Sequence edits in a minibinder against an Aciduliprofundum response regulator receiver protein

The target was a response regulator receiver protein from Aciduliprofundum, possibly a single domain of it. Its site comprised a cluster of aspartates bordered by hydrophobic loop and helix surfaces, which faced two helices of a 73-residue minibinder. Nothing was assayed; all structures and effects on binding were computed predictions.

Target sequence: MNKLLLADDSELFYKFLRDVLKKEGIEIIWAKNKKEAIEKFKEEKPDIVLVDIILSDSNGIDVIKEIKALDKDANIMVISGLDKQDVIKEALDAGARDYIVKNVSPKYFREEILKALKT

Starting binder: QRLSPKQRLFIRYPTTETIAYRVIYDVLEGRGSSRDEIFDRLRAAKRAIEKIFQGLEAELLAALGDDDDDDDD

Structure prediction before any mutation:
């Protein structure tokens, strides 16, 4: 069973993602802040990490950097409402494989997450 | 499209965040705010939108309470 770590303090987005992926056999591990995300990454060793840039206690780019410092091969995708090109470039430079802006369809979210799990 | 009211709410939440962020970022950047100040305002907006949508979810559940017990399928 694939494990997905979500670093996003939004309960509504967690529920949305759980619904989008409910038929895919993916365990979703929810972290509400940077500290939880790092702790659960170490504990659960997820197959993919989804990171929101706008976190209550931090910048999600710092989460990307810390996870990559722990595991250079970590599979990290950004999913965020923030669509500024300089932030997108910074996240990709920090080691995220992809950046998805939150204004896309549920099907697009599912397809991109499943693609990232296969590659 | 024949989405349930609950499905319509969940679909709209991520899009609402994106629209709000674009407006806030453009306005504050245009007046010279720092990225840290902008991110703090985006965090506040994220919490406000979350609260609004959670409130709408609760209102929807209350309005559907007489026949919402069938929604667990």
């Amino acid at each position: 069973m694939n494990k997905l770590l979500l670093a996003d303090d939004s309960e509504l987005f967690y529920k949305f993602l759980r619904d989008v992926l409910k038929k895919e056999g993916i365990e979703i591990i929810w972290a509400k802040n940077k500290k939880e995300a790092i702790e659960k990454f170490k504990e659960e060793k997820p197959d993919i990490v989804l990171v929101d840039i706008i976190l209550s206690d931090s910048n999600g780019i710092d989460v990307i950097k810390e996870i990559k410092a722990l595991d250079k091969d970590a599979n990290i995708m950004v999913i965020s409402g923030l669509d500024k090109q300089d932030v997108i470039k910074e996240a990709l430079d920090a080691g995220a494989r992809d950046y998805i802006v939150k204004n896309v369809s549920p099907k697009y979210f599912r397809e991109e997450i499943l693609k990232a799990l296969k590659t | 499209q024949r989405l349930s009211p609950k499905q319509r709410l969940f679909i709209r939440y991520p899009t609402t965040e994106t629209i709000a962020y674009r407006v806030i970022y453009d306005v504050l950047e245009g007046r010279g705010s720092s990225r840290d100040e902008i991110f703090d305002r985006l965090r506040a907006a994220k919490r406000a939108i979350e609260k609004i949508f959670q409130g709408l979810e609760a209102e929807l559940l209350a309005a559907l309470g007489d026949d919402d017990d069938d929604d667990d399928d």

Each mutant was compared with the parent sequence, the best binder up to that point, and its edits were carried forward only where stated.

The K46N+E57K change seemed to hurt predicted binding severely. Binder Lys46 had formed salt bridges with target Asp8, Asp9 and Asp52, and binder Glu57 with target Lys15. The mutant could not be placed reliably, plausibly because charge complementarity was lost at both sites, although the two edits were not separated.

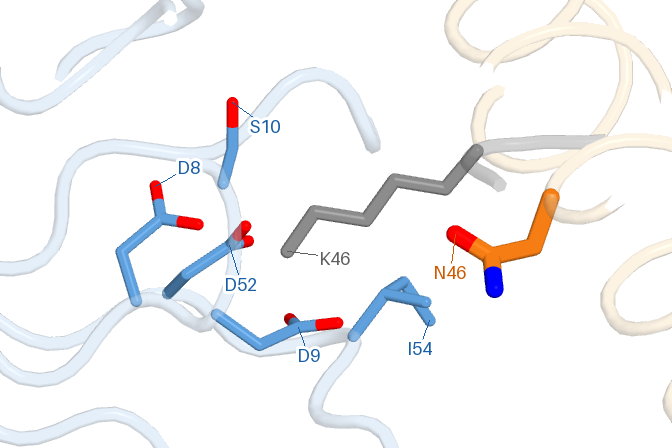
K46N laid onto the parent pose, with the old side chain gray, the new one orange, and target residues including Asp8, Asp9 and Asp52 blue. In every panel, a dashed line is a polar contact in that particular model; the discussion ignores those that don't recur across predictions.

With Y21D, the binder ranked far below the parent sequence in predicted binding. Binder Tyr21 had rested against target Ile54, Gly81 and Leu82. Aspartate hydrogen-bonded to the Leu82 backbone but packed only against Gly81, suggesting that a short, charged side chain covered this hydrophobic patch poorly.

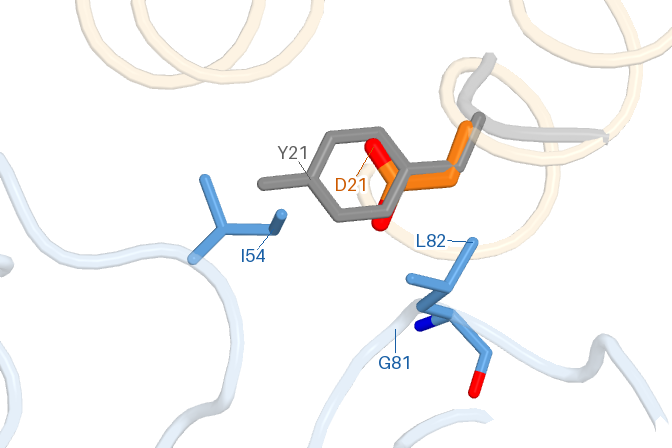
Y21D beside target Ile54, Gly81 and Leu82.

In silico, E50D left affinity essentially unaltered. The shorter side chain kept a hydrogen bond to target Ser10 but gave up its packing and its bonds to the backbone of target Glu11 and Leu12, which therefore appeared dispensable.

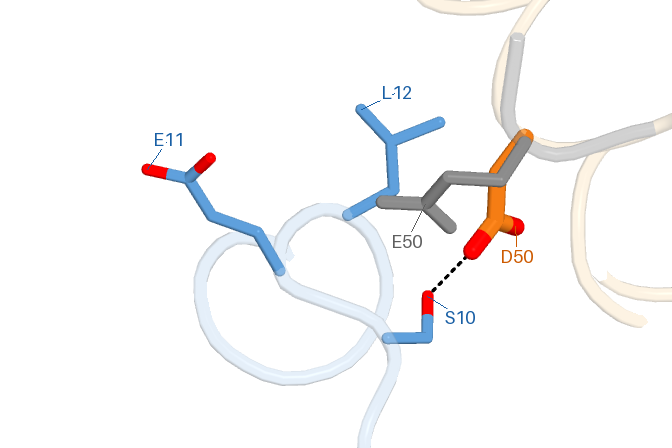
E50D beside target Ser10, Glu11 and Leu12.

Mutant Q54R registered no real change in predicted affinity. Arginine preserved the contact with target Leu12 and added a salt bridge to target Glu11, perhaps too exposed to solvent to contribute much.

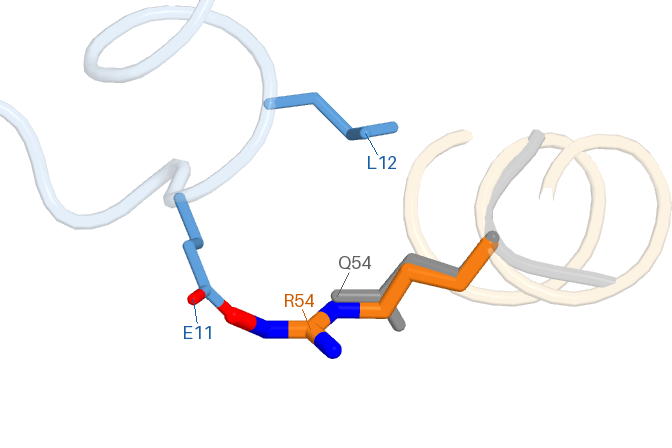
Q54R beside target Glu11 and Leu12.

The K46M change appeared to damage modelled binding badly, leaving no dependable binding pose. Methionine resembles lysine in length but cannot pair with the target's aspartates or donate a side-chain hydrogen bond to its Ile54 backbone. This single edit pointed to the charged amine of binder Lys46 as an anchor.

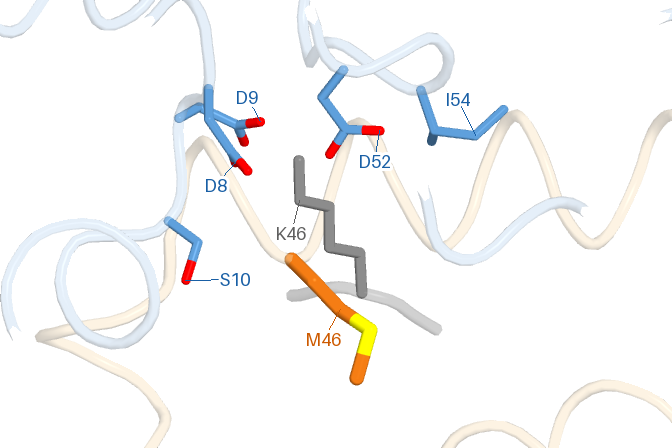
K46M laid onto the parent pose, near target Asp8, Asp9, Asp52 and Ile54.

With I11L, the binder was predicted to rank alongside the parent sequence. Both isomers lay against target Pro106, so the hydrophobic contact was conserved.

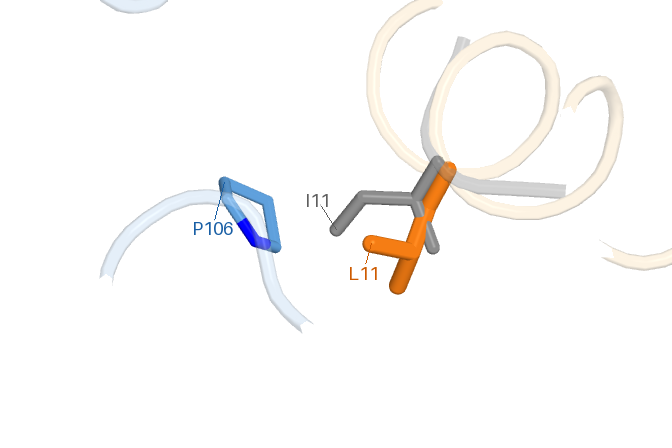
I11L beside target Pro106.

In silico, P14F raised affinity, and the mutant became the parent sequence. Phenylalanine met the same target residues as proline: Phe13, Phe16 and Lys102. Its ring may have filled this aromatic surface more fully, and removing proline may have regularized the binder's first helix. Elsewhere, binder Leu3 reached target Pro106 and binder Asp26 paired with target Lys84, while binder Tyr13 lost some packing.

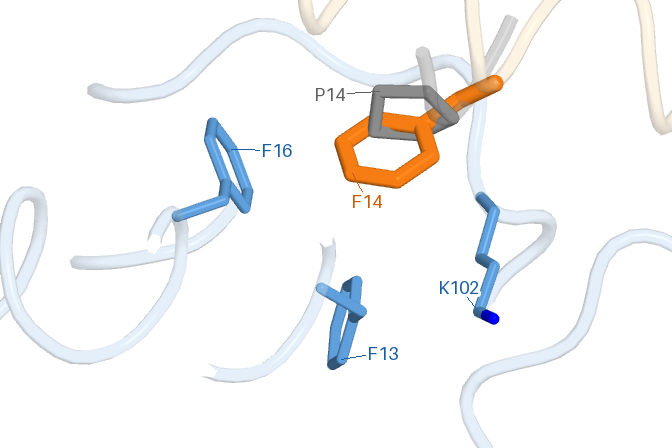
P14F beside target Phe13, Phe16 and Lys102.

On this new parent, I11L again left predicted affinity level. Leucine now lost the packing against target Pro106 and only grazed target Asn103 and Val104, while binder Thr18 gained contact with that asparagine.

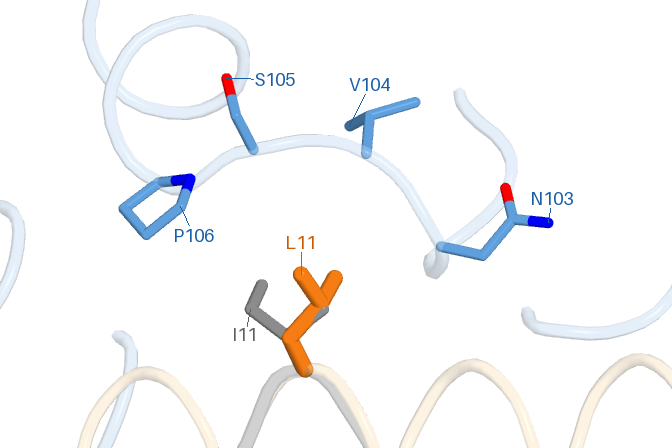
I11L near target Asn103, Val104 and Pro106.

The Q1W+K46V change seemed to weaken predicted binding greatly. Binder Trp1 merely brushed target Lys107 and Arg110, whereas valine lost all the contacts of binder Lys46. The salt bridge from binder Glu17 to target Lys102 also disappeared. Given K46M, the missing lysine was the likelier cause.

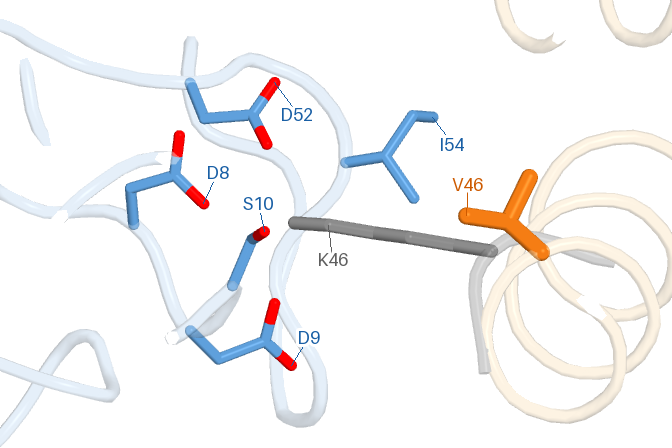
K46V near target Asp8, Asp9 and Asp52.

With E50Q+E57Q, the binder fell below the parent sequence in predicted binding. Binder Glu50 had hydrogen-bonded to target Ser10 and the adjoining backbone, and binder Glu57 had paired with target Lys15; both glutamines scarcely reached the target. Binder Phe14 also slipped off target Phe16. The cost could have come from either edit or both.

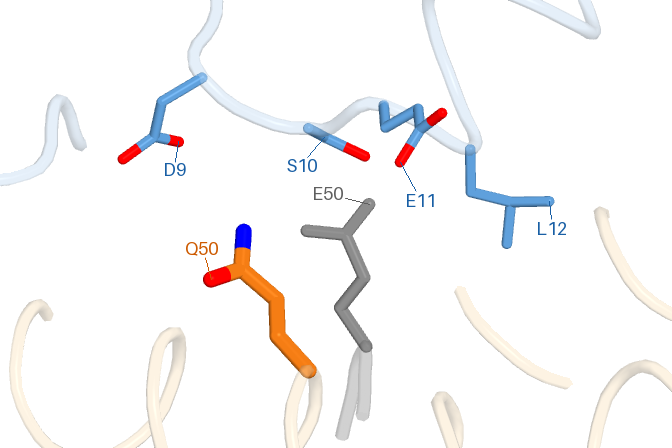
E50Q near target Asp9, Ser10, Glu11 and Leu12.

In silico, D26N+E50L had little effect on affinity. Binder Asn26 replaced a salt bridge to target Lys84 with a hydrogen bond, and binder Leu50 kept only the packing against target Leu12. An acid at binder position 50 thus seemed unnecessary in this setting.

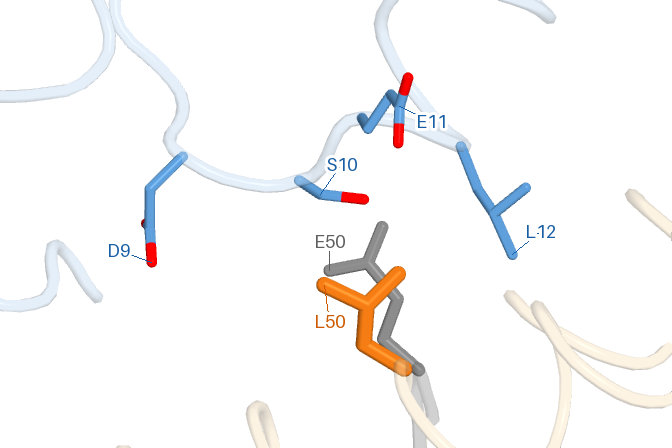
E50L near target Ser10, Glu11 and Leu12.

Mutant I11L+Y21I came out even in predicted affinity. Binder Leu11 again made only glancing contact, while binder Ile21 covered target Ile54, Gly81 and Leu82 as tyrosine had. Together with Y21D, this suggested that the patch needed hydrophobic bulk but not necessarily a ring.

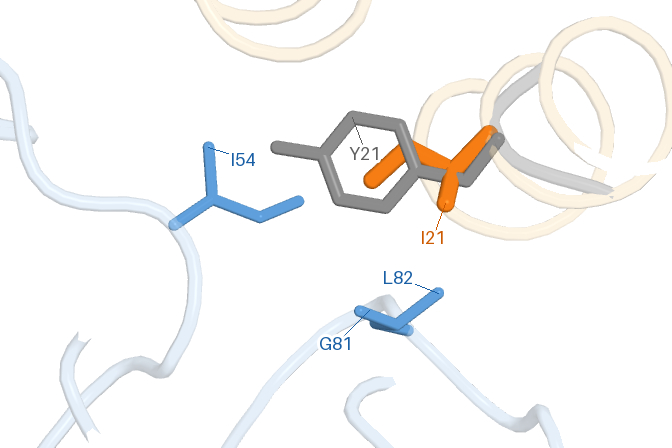
Y21I beside target Ile54, Gly81 and Leu82.

The Q7R+Y13A change seemed to help predicted binding, and both edits entered the parent sequence. Binder Gln7 had hardly reached target Asp19. Arginine formed a salt bridge and a backbone hydrogen bond with it and lay against target Val20 and Pro106, despite the nearby positive charges of target Lys22 and Arg110. Binder Ala13 gave up tyrosine's hydrogen bond to target Ser10 and most contact with target Leu12, which binder Phe14 now touched. The arginine contacts offered a plausible explanation, but neither edit was tested alone.

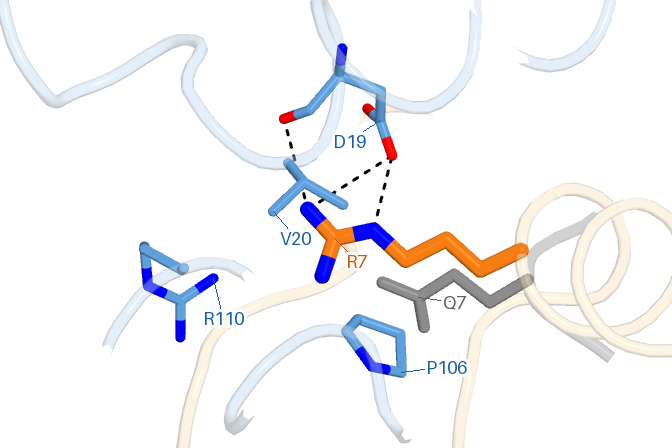
Q7R beside target Asp19, Val20, Pro106 and Arg110.

With F39Y, the binder stood level with the parent sequence in modelled binding. Either ring packed against target Ile53, Ile54, Asn59 and Leu82, and the added hydroxyl made no hydrogen bond to the target.

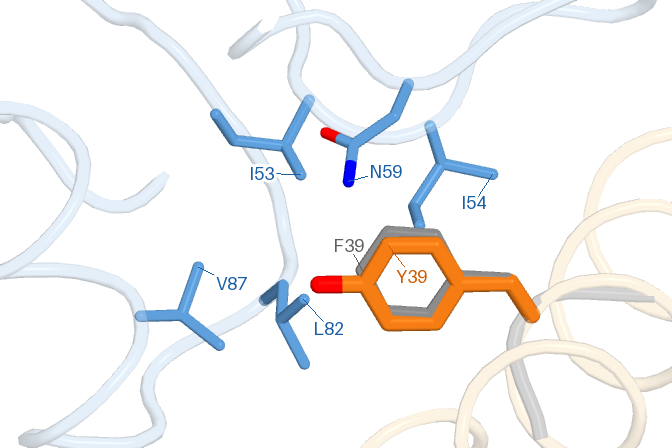
F39Y beside target Ile53, Ile54, Asn59 and Leu82.

In silico, R22I+L42M did not appreciably alter affinity. Binder Met42 retained leucine's contacts with target Ile54 and Leu82. The salt bridge from binder Arg22 to target Asp83 was lost, as were those from binder Asp26 and Glu29 to target Lys84, implying that these ion pairs mattered little.

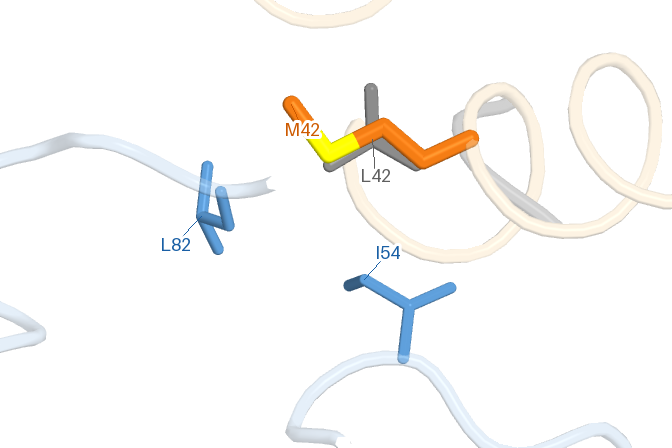
L42M beside target Ile54 and Leu82.

Mutant T18S+E50H showed a large drop in predicted affinity. Binder Ser18 lost threonine's packing against target Asn103 but hydrogen-bonded to the backbone of target Gly81. Binder His50 touched target Ser10 without glutamate's hydrogen bonds, and binder Arg7, Phe10 and Phe14 also lost contacts. Since leucine had been tolerated at position 50, those missing hydrogen bonds were an insufficient explanation; a poor fit of histidine, the smaller serine, or both may have been responsible.

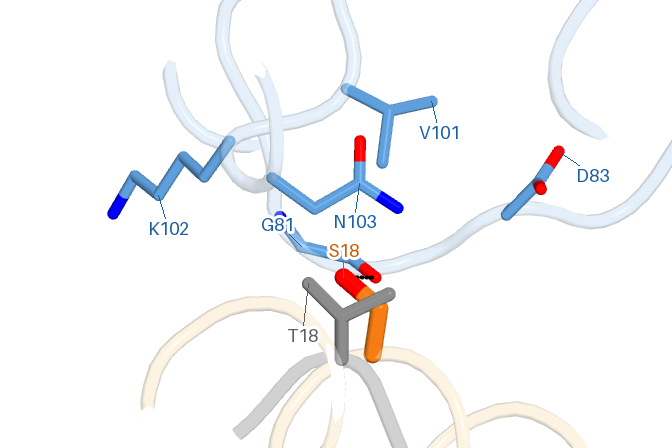
T18S near target Gly81, Lys102 and Asn103.

The F39Y+D72E change seemed to do nothing to predicted binding. Binder Tyr39 again reproduced the phenylalanine contacts. In the binder's acidic tail, Glu72 lost aspartate's salt bridge to target Arg110, apparently at little cost.

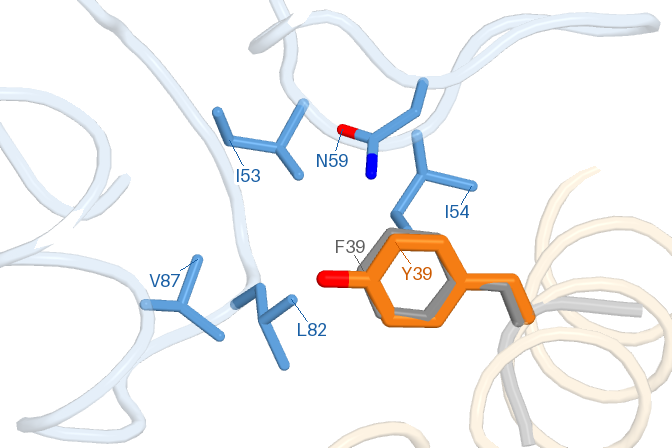
F39Y near target Ile53, Ile54, Asn59 and Leu82.

With F14W, the binder was predicted to rank far below the parent sequence. Tryptophan exchanged contact with target Phe16 for target Asn103, the binder shifted, and its Arg7 lost its bonds to target Asp19. The indole was probably too large for the space phenylalanine had occupied.

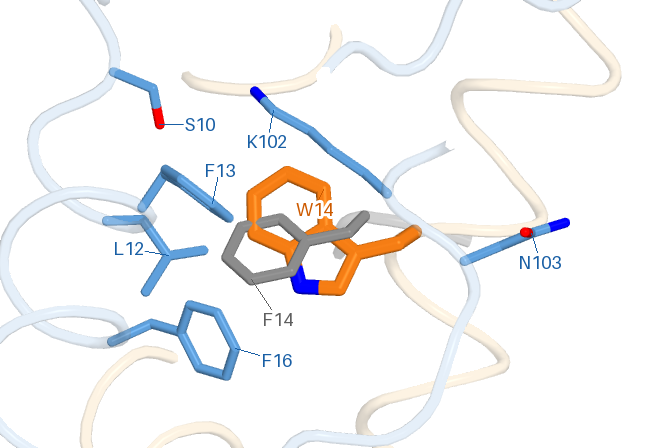
F14W near target Leu12, Phe13, Phe16, Lys102 and Asn103.

In silico, R7H+F14Q lowered affinity. Binder His7 hydrogen-bonded to target Asp19 but formed no salt bridge, and binder Gln14 left target Leu12, Phe13 and Phe16, touching only Lys102 and Asn103. Loss of either the charge pair or the hydrophobic packing could have contributed.

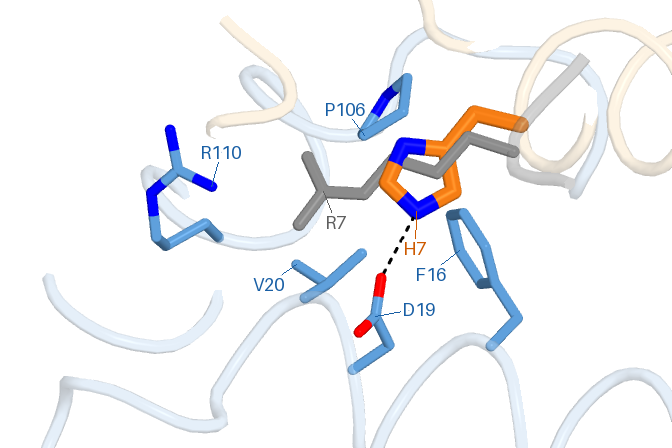
R7H near target Phe16, Asp19 and Pro106.

The best design overall carried Q7R+Y13A+P14F. It ranked far above the starting binder in predicted binding, and its interface was modelled with confidence.

Final binder: QRLSPKRRLFIRAFTTETIAYRVIYDVLEGRGSSRDEIFDRLRAAKRAIEKIFQGLEAELLAALGDDDDDDDD

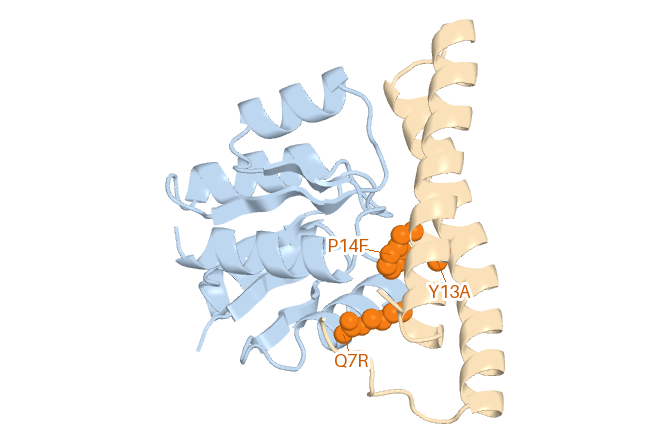
The final complex, with the target pale blue, the binder pale orange, and side chains that differ from the start as orange spheres.

The predictions favored a lysine at binder position 46 facing target Asp8, Asp9 and Asp52, flanked by hydrophobic packing. On one side, phenylalanine was the best residue tried at binder position 14, against target Leu12, Phe13 and Phe16. On the other, tyrosine or isoleucine at binder position 21 covered target Ile54, Gly81 and Leu82, accompanied by an aromatic residue at 39 and leucine or methionine at 42. Binder Arg7, reaching target Asp19, was favored in combination with binder Ala13. Binder positions 11 and 54 and the outlying salt bridges tolerated the edits tried, and position 50 accepted aspartate or leucine. The predictions argued against neutral replacements for Lys46, aspartate at 21, tryptophan at 14, and the pairs T18S+E50H, E50Q+E57Q and R7H+F14Q.